Engineer: The target is the plasmid stabilization system protein from Gammaproteobacteria: MPKVKVSKEAATELEEAAAWYEKEQVGLGSRLIDAFEHAIQLLREPNPPLTPVQGEAARLGGKKLILHRFPFSLITVQFDQTITVVAFAHHSRKPGYWKERINL

The starting nanobody, numbered sequentially along its chain, is: EVQLVESGGGVVQPGGSLRLSCAASGFTLSKYIMYWYRQAAGIERELIASIVSDGTTKYVDSVKGRFTISRDNSENTMYLQMNSLRAEDTGLYYCARWRINIEEYVTTKYYWGQGTLVTVSS

This is the structural model for those sequences.
């Protein structure tokens, strides 16, 4: 089973998003975190529901997992037996804003 | 190492007040979403209140207007002021911080304290 890591940038994005939702309604940030945890479990399975990202980042192995019920995607790369979540990307952000996290 | 220590629980009459403390170590409390949960006997833990990094507080309806979260960033401590206490507020009170492991993801969702017992006797 692959190891799953979360980058500092992705963790920060998740924390900011959770805070934003928590300010909308008590517990909504916790529900976002639950959805993220579920997504992490899917990444550990043999056939995770990943699709290639758009553009040149796909050639570098960039993939995404779209969150259910929240407008976010986990942006991933895999090296060896480790899947790293490099971004927790809101769908309204500029596509590929995270691409330097994959290349570097 | 991240640690949370709750204190301030006790026995109080209905209508009374208590102030709970959550002393944090190993992290800067004001940088994280912090929660208060409670657990009555035979019931699963329930979220009752939250405070986000910018200081915004939120409450479930059953405690809104009676409970207030605050924090003292210089003491790295969060508080829960509980007023107009009712028998149904009896339970074990926990503070919690969301947990994420940057190096390798673990399944535990929160750091928890040991809890502090609040008994509202009528």
């Amino acid at each position: 089973m692959p190891k799953v890591k979360v980058s500092k940038e992705a963790a920060t994005e998740l924390e900011e998003a959770a805070a934003w939702y928590e300010k909308e309604q008590v517990g909504l940030g916790s529900r976002l975190i639950d959805a993220f945890e579920h997504a992490i479990q899917l990444l550990r399975e043999p056939n995770p529901p990943l699709t290639p990202v758009q553009g040149e980042a796909a050639r570098l192995g960039g993939k995404k997992l779209i969150l259910h019920r929240f407008p976010f995607s986990l942006i991933t790369v895999q090296f060896d037996q480790t899947i790293t979540v490099v971004a927790f990307a809101h769908h309204s952000r500029k596509p590929g804003y995270w691409k330097e996290r994959i290349n570097l | 190492e991240v640690q949370l220590v709750e204190s301030g629980g006790g026995v109080v009459q209905p209508g009374g007040s208590l102030r709970l403390s959550c002393a944090a170590s190993g992290f800067t409390l004001s940088k994280y979403i912090m929660y208060w949960y409670r657990q009555a006997a035979g019931i699963e833990r329930e979220l009752i209140a939250s405070i986000v990094s910018d200081g915004t507080t939120k409450y479930v309806d059953s405690v809104k207007g009676r409970f207030t979260i605050s924090r003292d960033n210089s003491e790295n401590t969060m508080y829960l002021q509980m007023n107009s206490l009712r028998a149904e507020d009896t339970g074990l009170y926990y503070c919690a911080r969301w947990r994420i492991n940057i190096e390798e993801y673990v399944t535990t969702k929160y750091y928890w304290g040991q809890g502090t017992l609040v008994t509202v006797s009528s």

Analyst: All structures and outcomes here are a model's predictions, plausible but unverified by experiment.

Engineer: The nanobody's T108, in CDR3, has no stable target contact. Is T108I worth synthesizing for tighter binding?

Analyst: Yes, the predictions suggest so. Isoleucine rests against target I33 and E37, probably burying helix surface that threonine leaves uncovered. T108I carries forward.

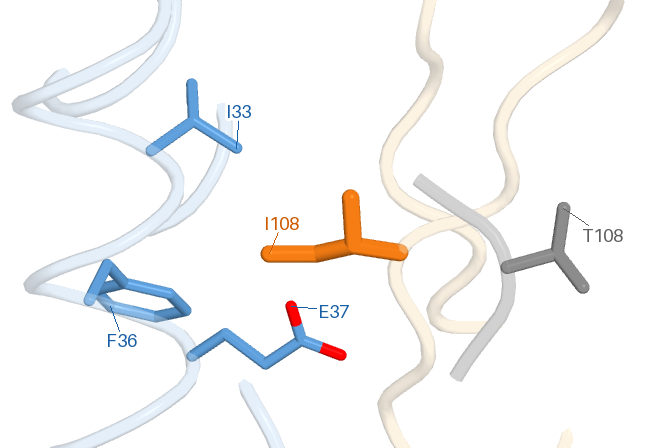
T108I beside target I33, F36 and E37, with the old side chain gray, the new orange and target residues blue. In every panel, a dashed line is a polar contact in that particular model; a bond that most other predictions lack is treated as absent in the text.

Engineer: Neither S53 in CDR2 nor R99 in CDR3 consistently touches the target. Rate S53P with R99L: helps, hurts or neutral?

Analyst: Helps, as modelled. Proline only grazes target A19 and leucine makes no lasting contact, so neither explains the gain directly. Elsewhere, binder V106 gains a backbone hydrogen bond with target V4, perhaps reflecting a better loop shape. Both mutations stay.

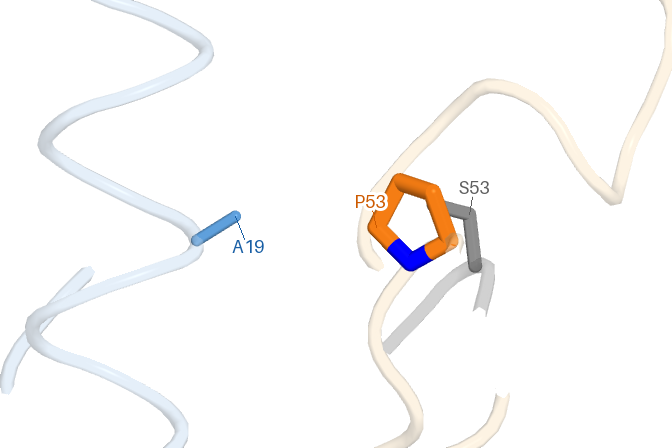
S53P beside target A19.

Engineer: In CDR3, I100 touches target L14, while I102 meets target V6, K8 and A11. What do I100L and I102F do to binding?

Analyst: Decline, by prediction. Both replacements settle against target V6 and A11, giving up L14 and K8. All these side chains are hydrophobic, so shape probably matters here. The isoleucines stay.

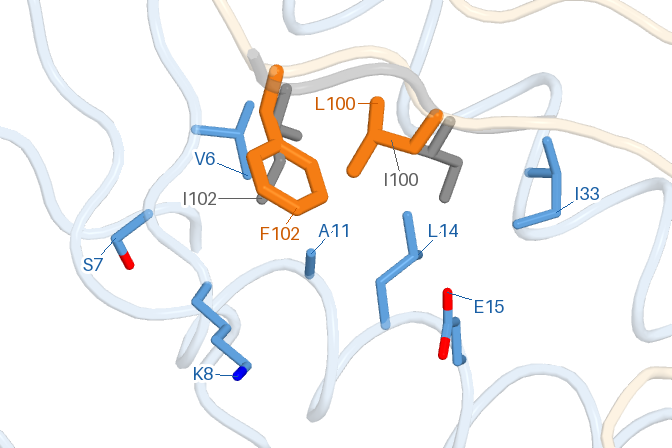
I100L and I102F near target V6, K8, A11 and L14.

Engineer: CDR3's W98 lies against target E15, A18 and I33, and its E104 brushes target K5. Is W98H with E104R likely to strengthen binding?

Analyst: No, it is predicted to weaken it, and the pair is dropped. Histidine keeps target I33 and hydrogen-bonds to S30 but leaves E15 and A18, while arginine still only brushes K5. The smaller ring may cover too little surface.

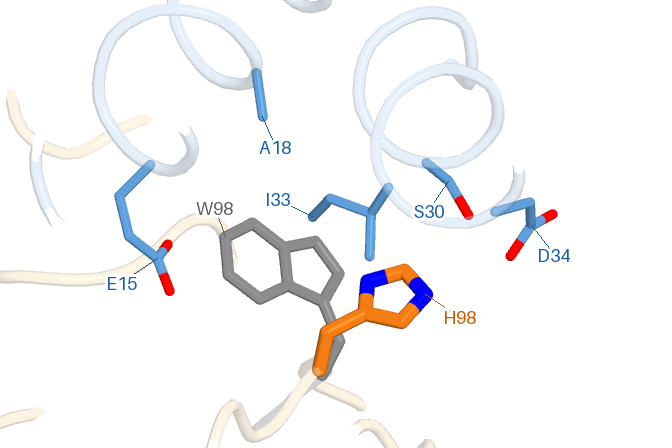
W98H near target E15, A18, S30 and I33.

Engineer: S50 in CDR2 hydrogen-bonds to target E22, and Y110 in CDR3 to target S30. Is S50K with Y110L worth making?

Analyst: No, predicted binding is far worse, so neither is kept. The model cannot place this variant reliably, leaving its contacts unknown. Both mutations remove hydrogen-bonding hydroxyls, and lysine may be too long for serine's space despite the nearby negative charge.

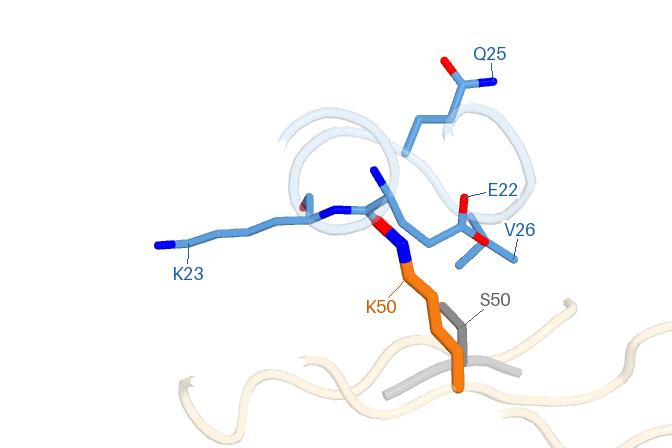
S50K with target E22, K23, Q25 and V26.

Engineer: K58 in CDR2 hydrogen-bonds to the backbone of target K23 and leans on that residue and V26. Does K58Y help, hurt or do nothing?

Analyst: It hurts badly in the prediction. Tyrosine touches target E22, K23 and V26 but loses the hydrogen bond, and binder V52 and T56 lose contact with K23. The bulky ring probably disrupts a close polar fit, so lysine stays.

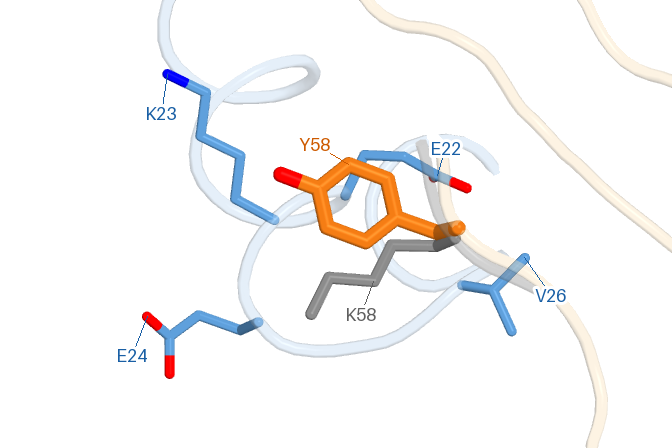
K58Y near target E22, K23 and V26.

Engineer: Binder I102 meets target V6, K8 and A11, and binder I108 now sits against target F36 and E37. A verdict on I102M with I108K?

Analyst: Decline is the prediction, and both are set aside. Methionine loses target K8. Lysine forms a salt bridge with target D34 and hydrogen bonds with S30 and E37, but leaves F36. The polar gains apparently fail to repay the lost packing.

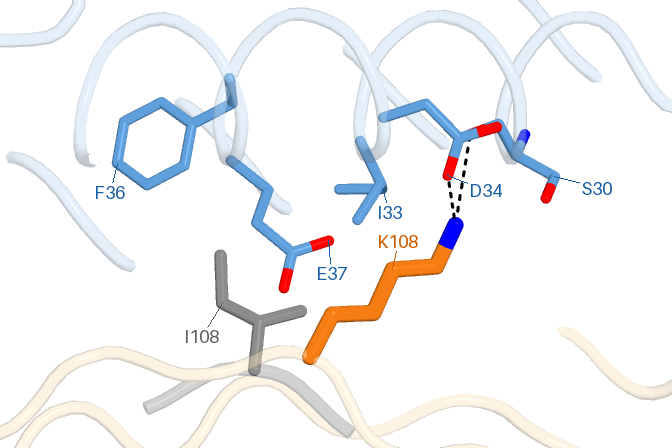
I108K near target S30, D34, F36 and E37.

Engineer: Binder E104 skims target K5, and binder Y110 hydrogen-bonds to target S30. Are E104K and Y110Q likely to strengthen binding?

Analyst: Yes, that is expected. Lysine merely brushes target V4, and glutamine S30, but binder W98 trades target E15 and A18 for S30 and D34, hydrogen-bonding to S30. That rearrangement or the charge reversal may help, though neither mutation can be credited alone. Both join the best design so far.

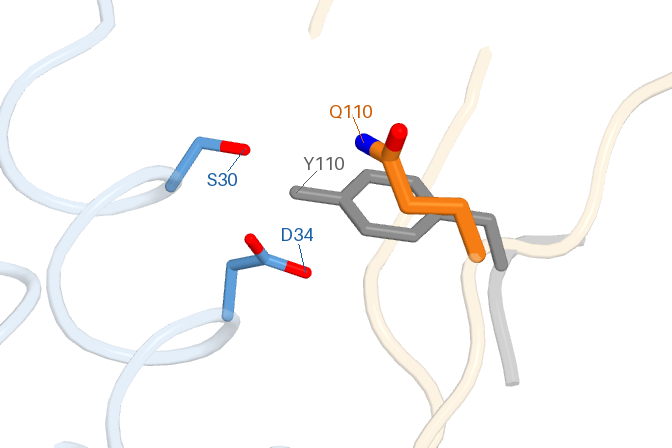
Y110Q near target S30 and D34.

Engineer: Binder W98 now touches target S30, I33 and D34. V106, also in CDR3, contacts target K5 and V6, and its backbone hydrogen-bonds to target R44. Is W98N with V106Y worth synthesizing?

Analyst: No, it is expected to bind far worse. Asparagine hardly reaches target S30 and I33, while tyrosine shifts to V4 and I40 without the R44 bond. Losing the large ring and crowding the loop could both contribute. Neither is kept.

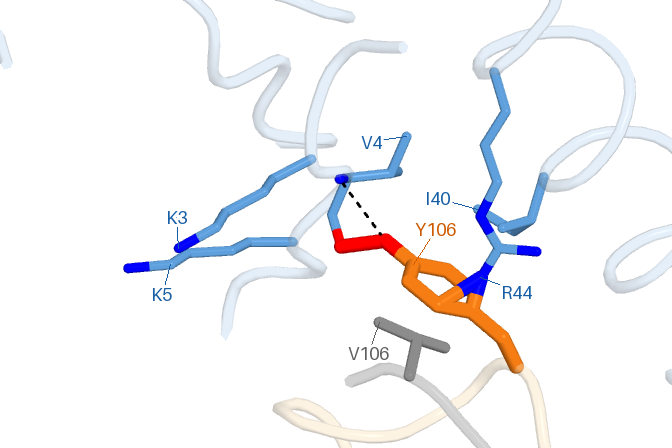
V106Y near target V4, K5, I40 and R44.

Engineer: Binder I100 currently rests on target L14 and E15. How do you rate I100M?

Analyst: Neutral, as computed. Methionine keeps both contacts and adds target A11, which binder I102 loses. This looks like an even trade between hydrophobic neighbors, and isoleucine remains.

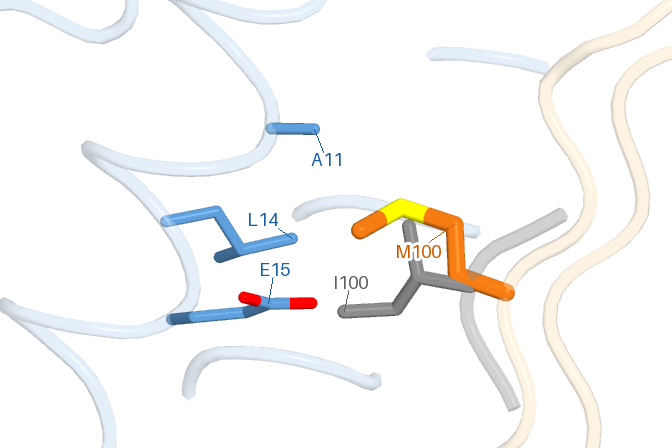
I100M near target A11, L14 and E15.

Engineer: Binder W98 covers target S30, I33 and D34, and binder I108 covers target F36 and E37. What follows from W98H with I108N?

Analyst: Decline, and the predicted drop is large. Histidine keeps the hydrogen bond to target S30 but loses D34, and asparagine retains only E37. Both replacements probably bury too little nonpolar surface, and neither carries forward.

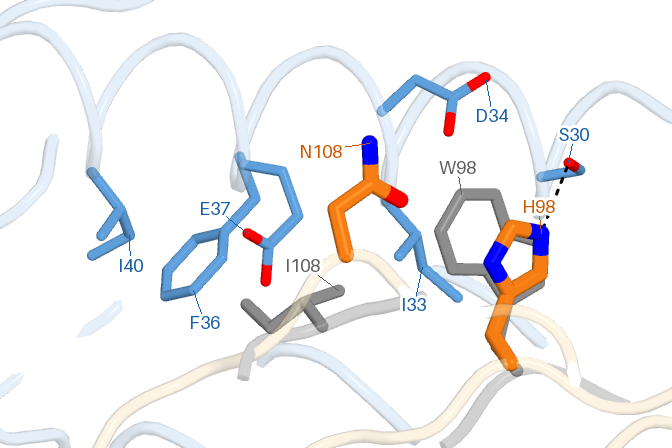
W98H and I108N near target S30, I33, D34, F36 and E37.

Engineer: Binder K58 touches target K23 and V26 and bonds to the K23 backbone. Is K58Q likely to tighten binding?

Analyst: No, it is predicted to be neutral, so lysine stays. Glutamine preserves those interactions and adds target Q25. Set beside tyrosine's result, this suggests that a slender hydrogen-bond donor matters more than positive charge.

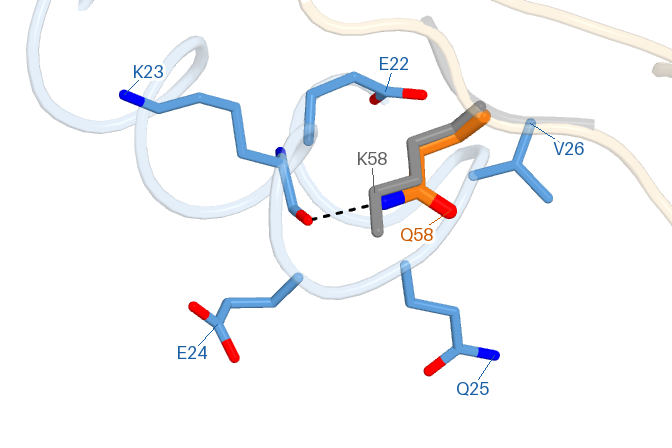
K58Q near target K23, Q25 and V26.

Engineer: Binder I108 lies against target F36 and E37. Is the reversion I108T worth making?

Analyst: No, modelled binding is worse. Threonine hydrogen-bonds to target E37 but loses F36. As in the first round, hydrophobic bulk seems more valuable here than a hydroxyl, so isoleucine is retained.

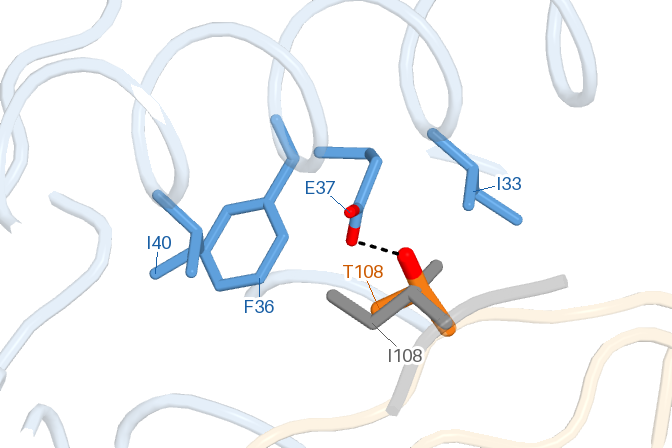
I108T near target F36 and E37.

Engineer: In CDR3, Y105 and the backbone of V106 hydrogen-bond to target R44, and the valine touches target K5 and V6. Rate Y105E with V106L.

Analyst: Neutral in the model. Glutamate makes no persistent contact, while leucine meets target V4, V6 and I40. Its packing may offset the lost R44 bonds, or those bonds may matter little. The best design so far is unchanged.

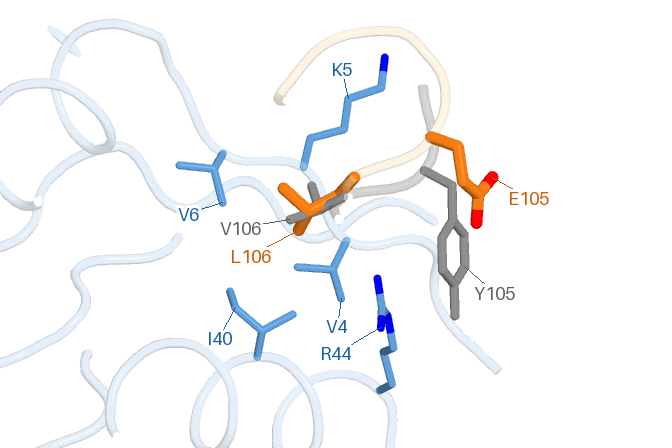
Y105E and V106L near target V4, V6, I40 and R44.

Engineer: Binder W98 hydrogen-bonds to target S30 and lies over the target's I33 and D34. What effect does W98Y have?

Analyst: None, by prediction. Tyrosine sits against target S30 and I33 and hydrogen-bonds to S30 and D34. Another large aromatic donor apparently does the same job. Tryptophan stays.

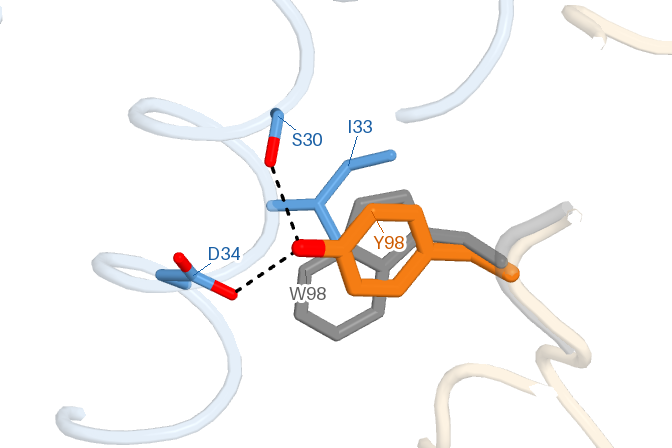
W98Y near target S30, I33 and D34.

Engineer: Binder I100 contacts target L14 and E15, while binder Q110 just reaches target S30. Is I100R with Q110H likely to strengthen binding?

Analyst: No, it is predicted to weaken it greatly. Arginine forms a salt bridge with target E15 but leaves L14, and histidine has no regular partner. Binder Y35 and W98 also lose their hydrogen bonds to target S30. The salt bridge probably cannot cover those losses, and the pair is dropped.

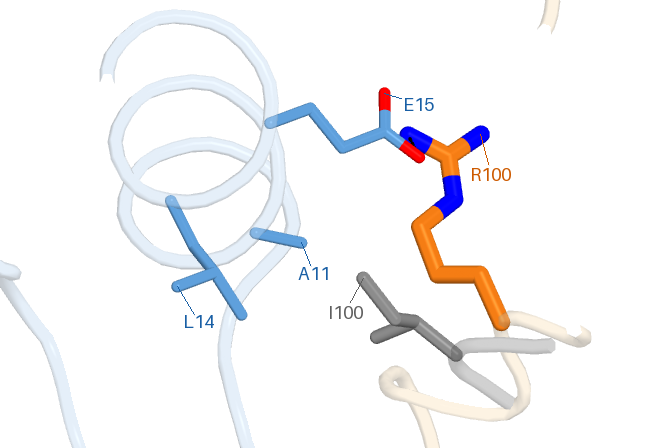
I100R near target A11, L14 and E15.

Engineer: Binder K58 engages target K23 and V26, and binder W98 engages target S30, I33 and D34. Is K58Q with W98Y worth synthesizing for tighter binding?

Analyst: Probably not, since computed binding looks unchanged. Glutamine keeps the bond to the target's K23 backbone, and tyrosine bonds to its S30 and D34. Each seems simply to stand in for the original, and neither is adopted.

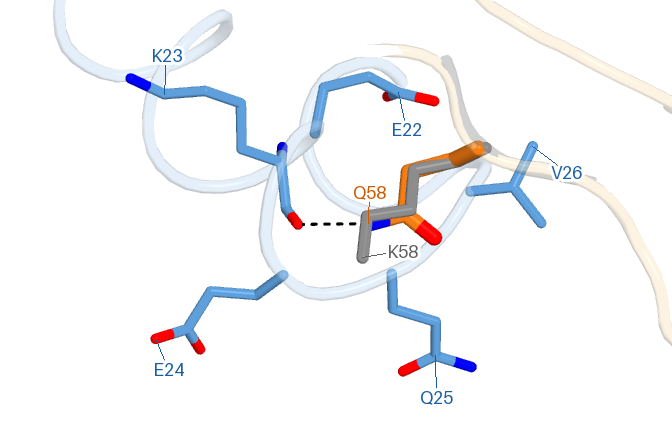
K58Q beside target K23, Q25 and V26.

Engineer: Which design is best overall?

Analyst: The one carrying S53P, R99L, E104K, T108I and Y110Q, which is predicted to bind far better than the start: EVQLVESGGGVVQPGGSLRLSCAASGFTLSKYIMYWYRQAAGIERELIASIVPDGTTKYVDSVKGRFTISRDNSENTMYLQMNSLRAEDTGLYYCARWLINIEKYVTIKQYWGQGTLVTVSS

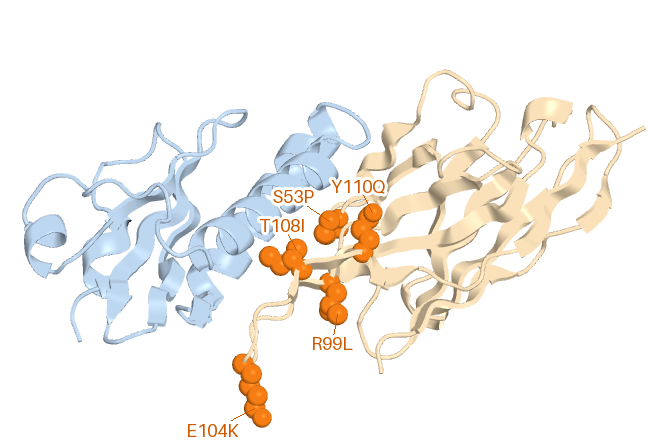
The final complex, with the target pale blue, the binder pale orange and side chains that differ from the start as orange spheres.

Engineer: What does this target want from a binder?

Analyst: The predictions favor hydrophobic CDR3 side chains laid across its helices and neighboring strand. The clearest case is isoleucine at 108, against target F36 and E37. Position 100 accepts isoleucine or methionine against target L14, isoleucine at 102 covers target V6, K8 and A11, and 98 suits tryptophan or tyrosine over target S30 and I33. Binder Y105 and V106 reach target R44 but appear more adaptable.

Outside CDR3, the modelled interface uses the hydroxyls of binder Y35 and S50 at target E22, a salt bridge from binder D54 to target K23, and lysine or glutamine at 58 for that residue's backbone.

The predictions disfavor tyrosine at 58 and threonine at 108. With less certainty, because the mutations come in pairs, they also argue against smaller polar residues at 98, arginine at 100, lysine at 50, and lysine or asparagine at 108. Trading hydrophobic contact for a new salt bridge or hydrogen bond is generally not expected to pay here.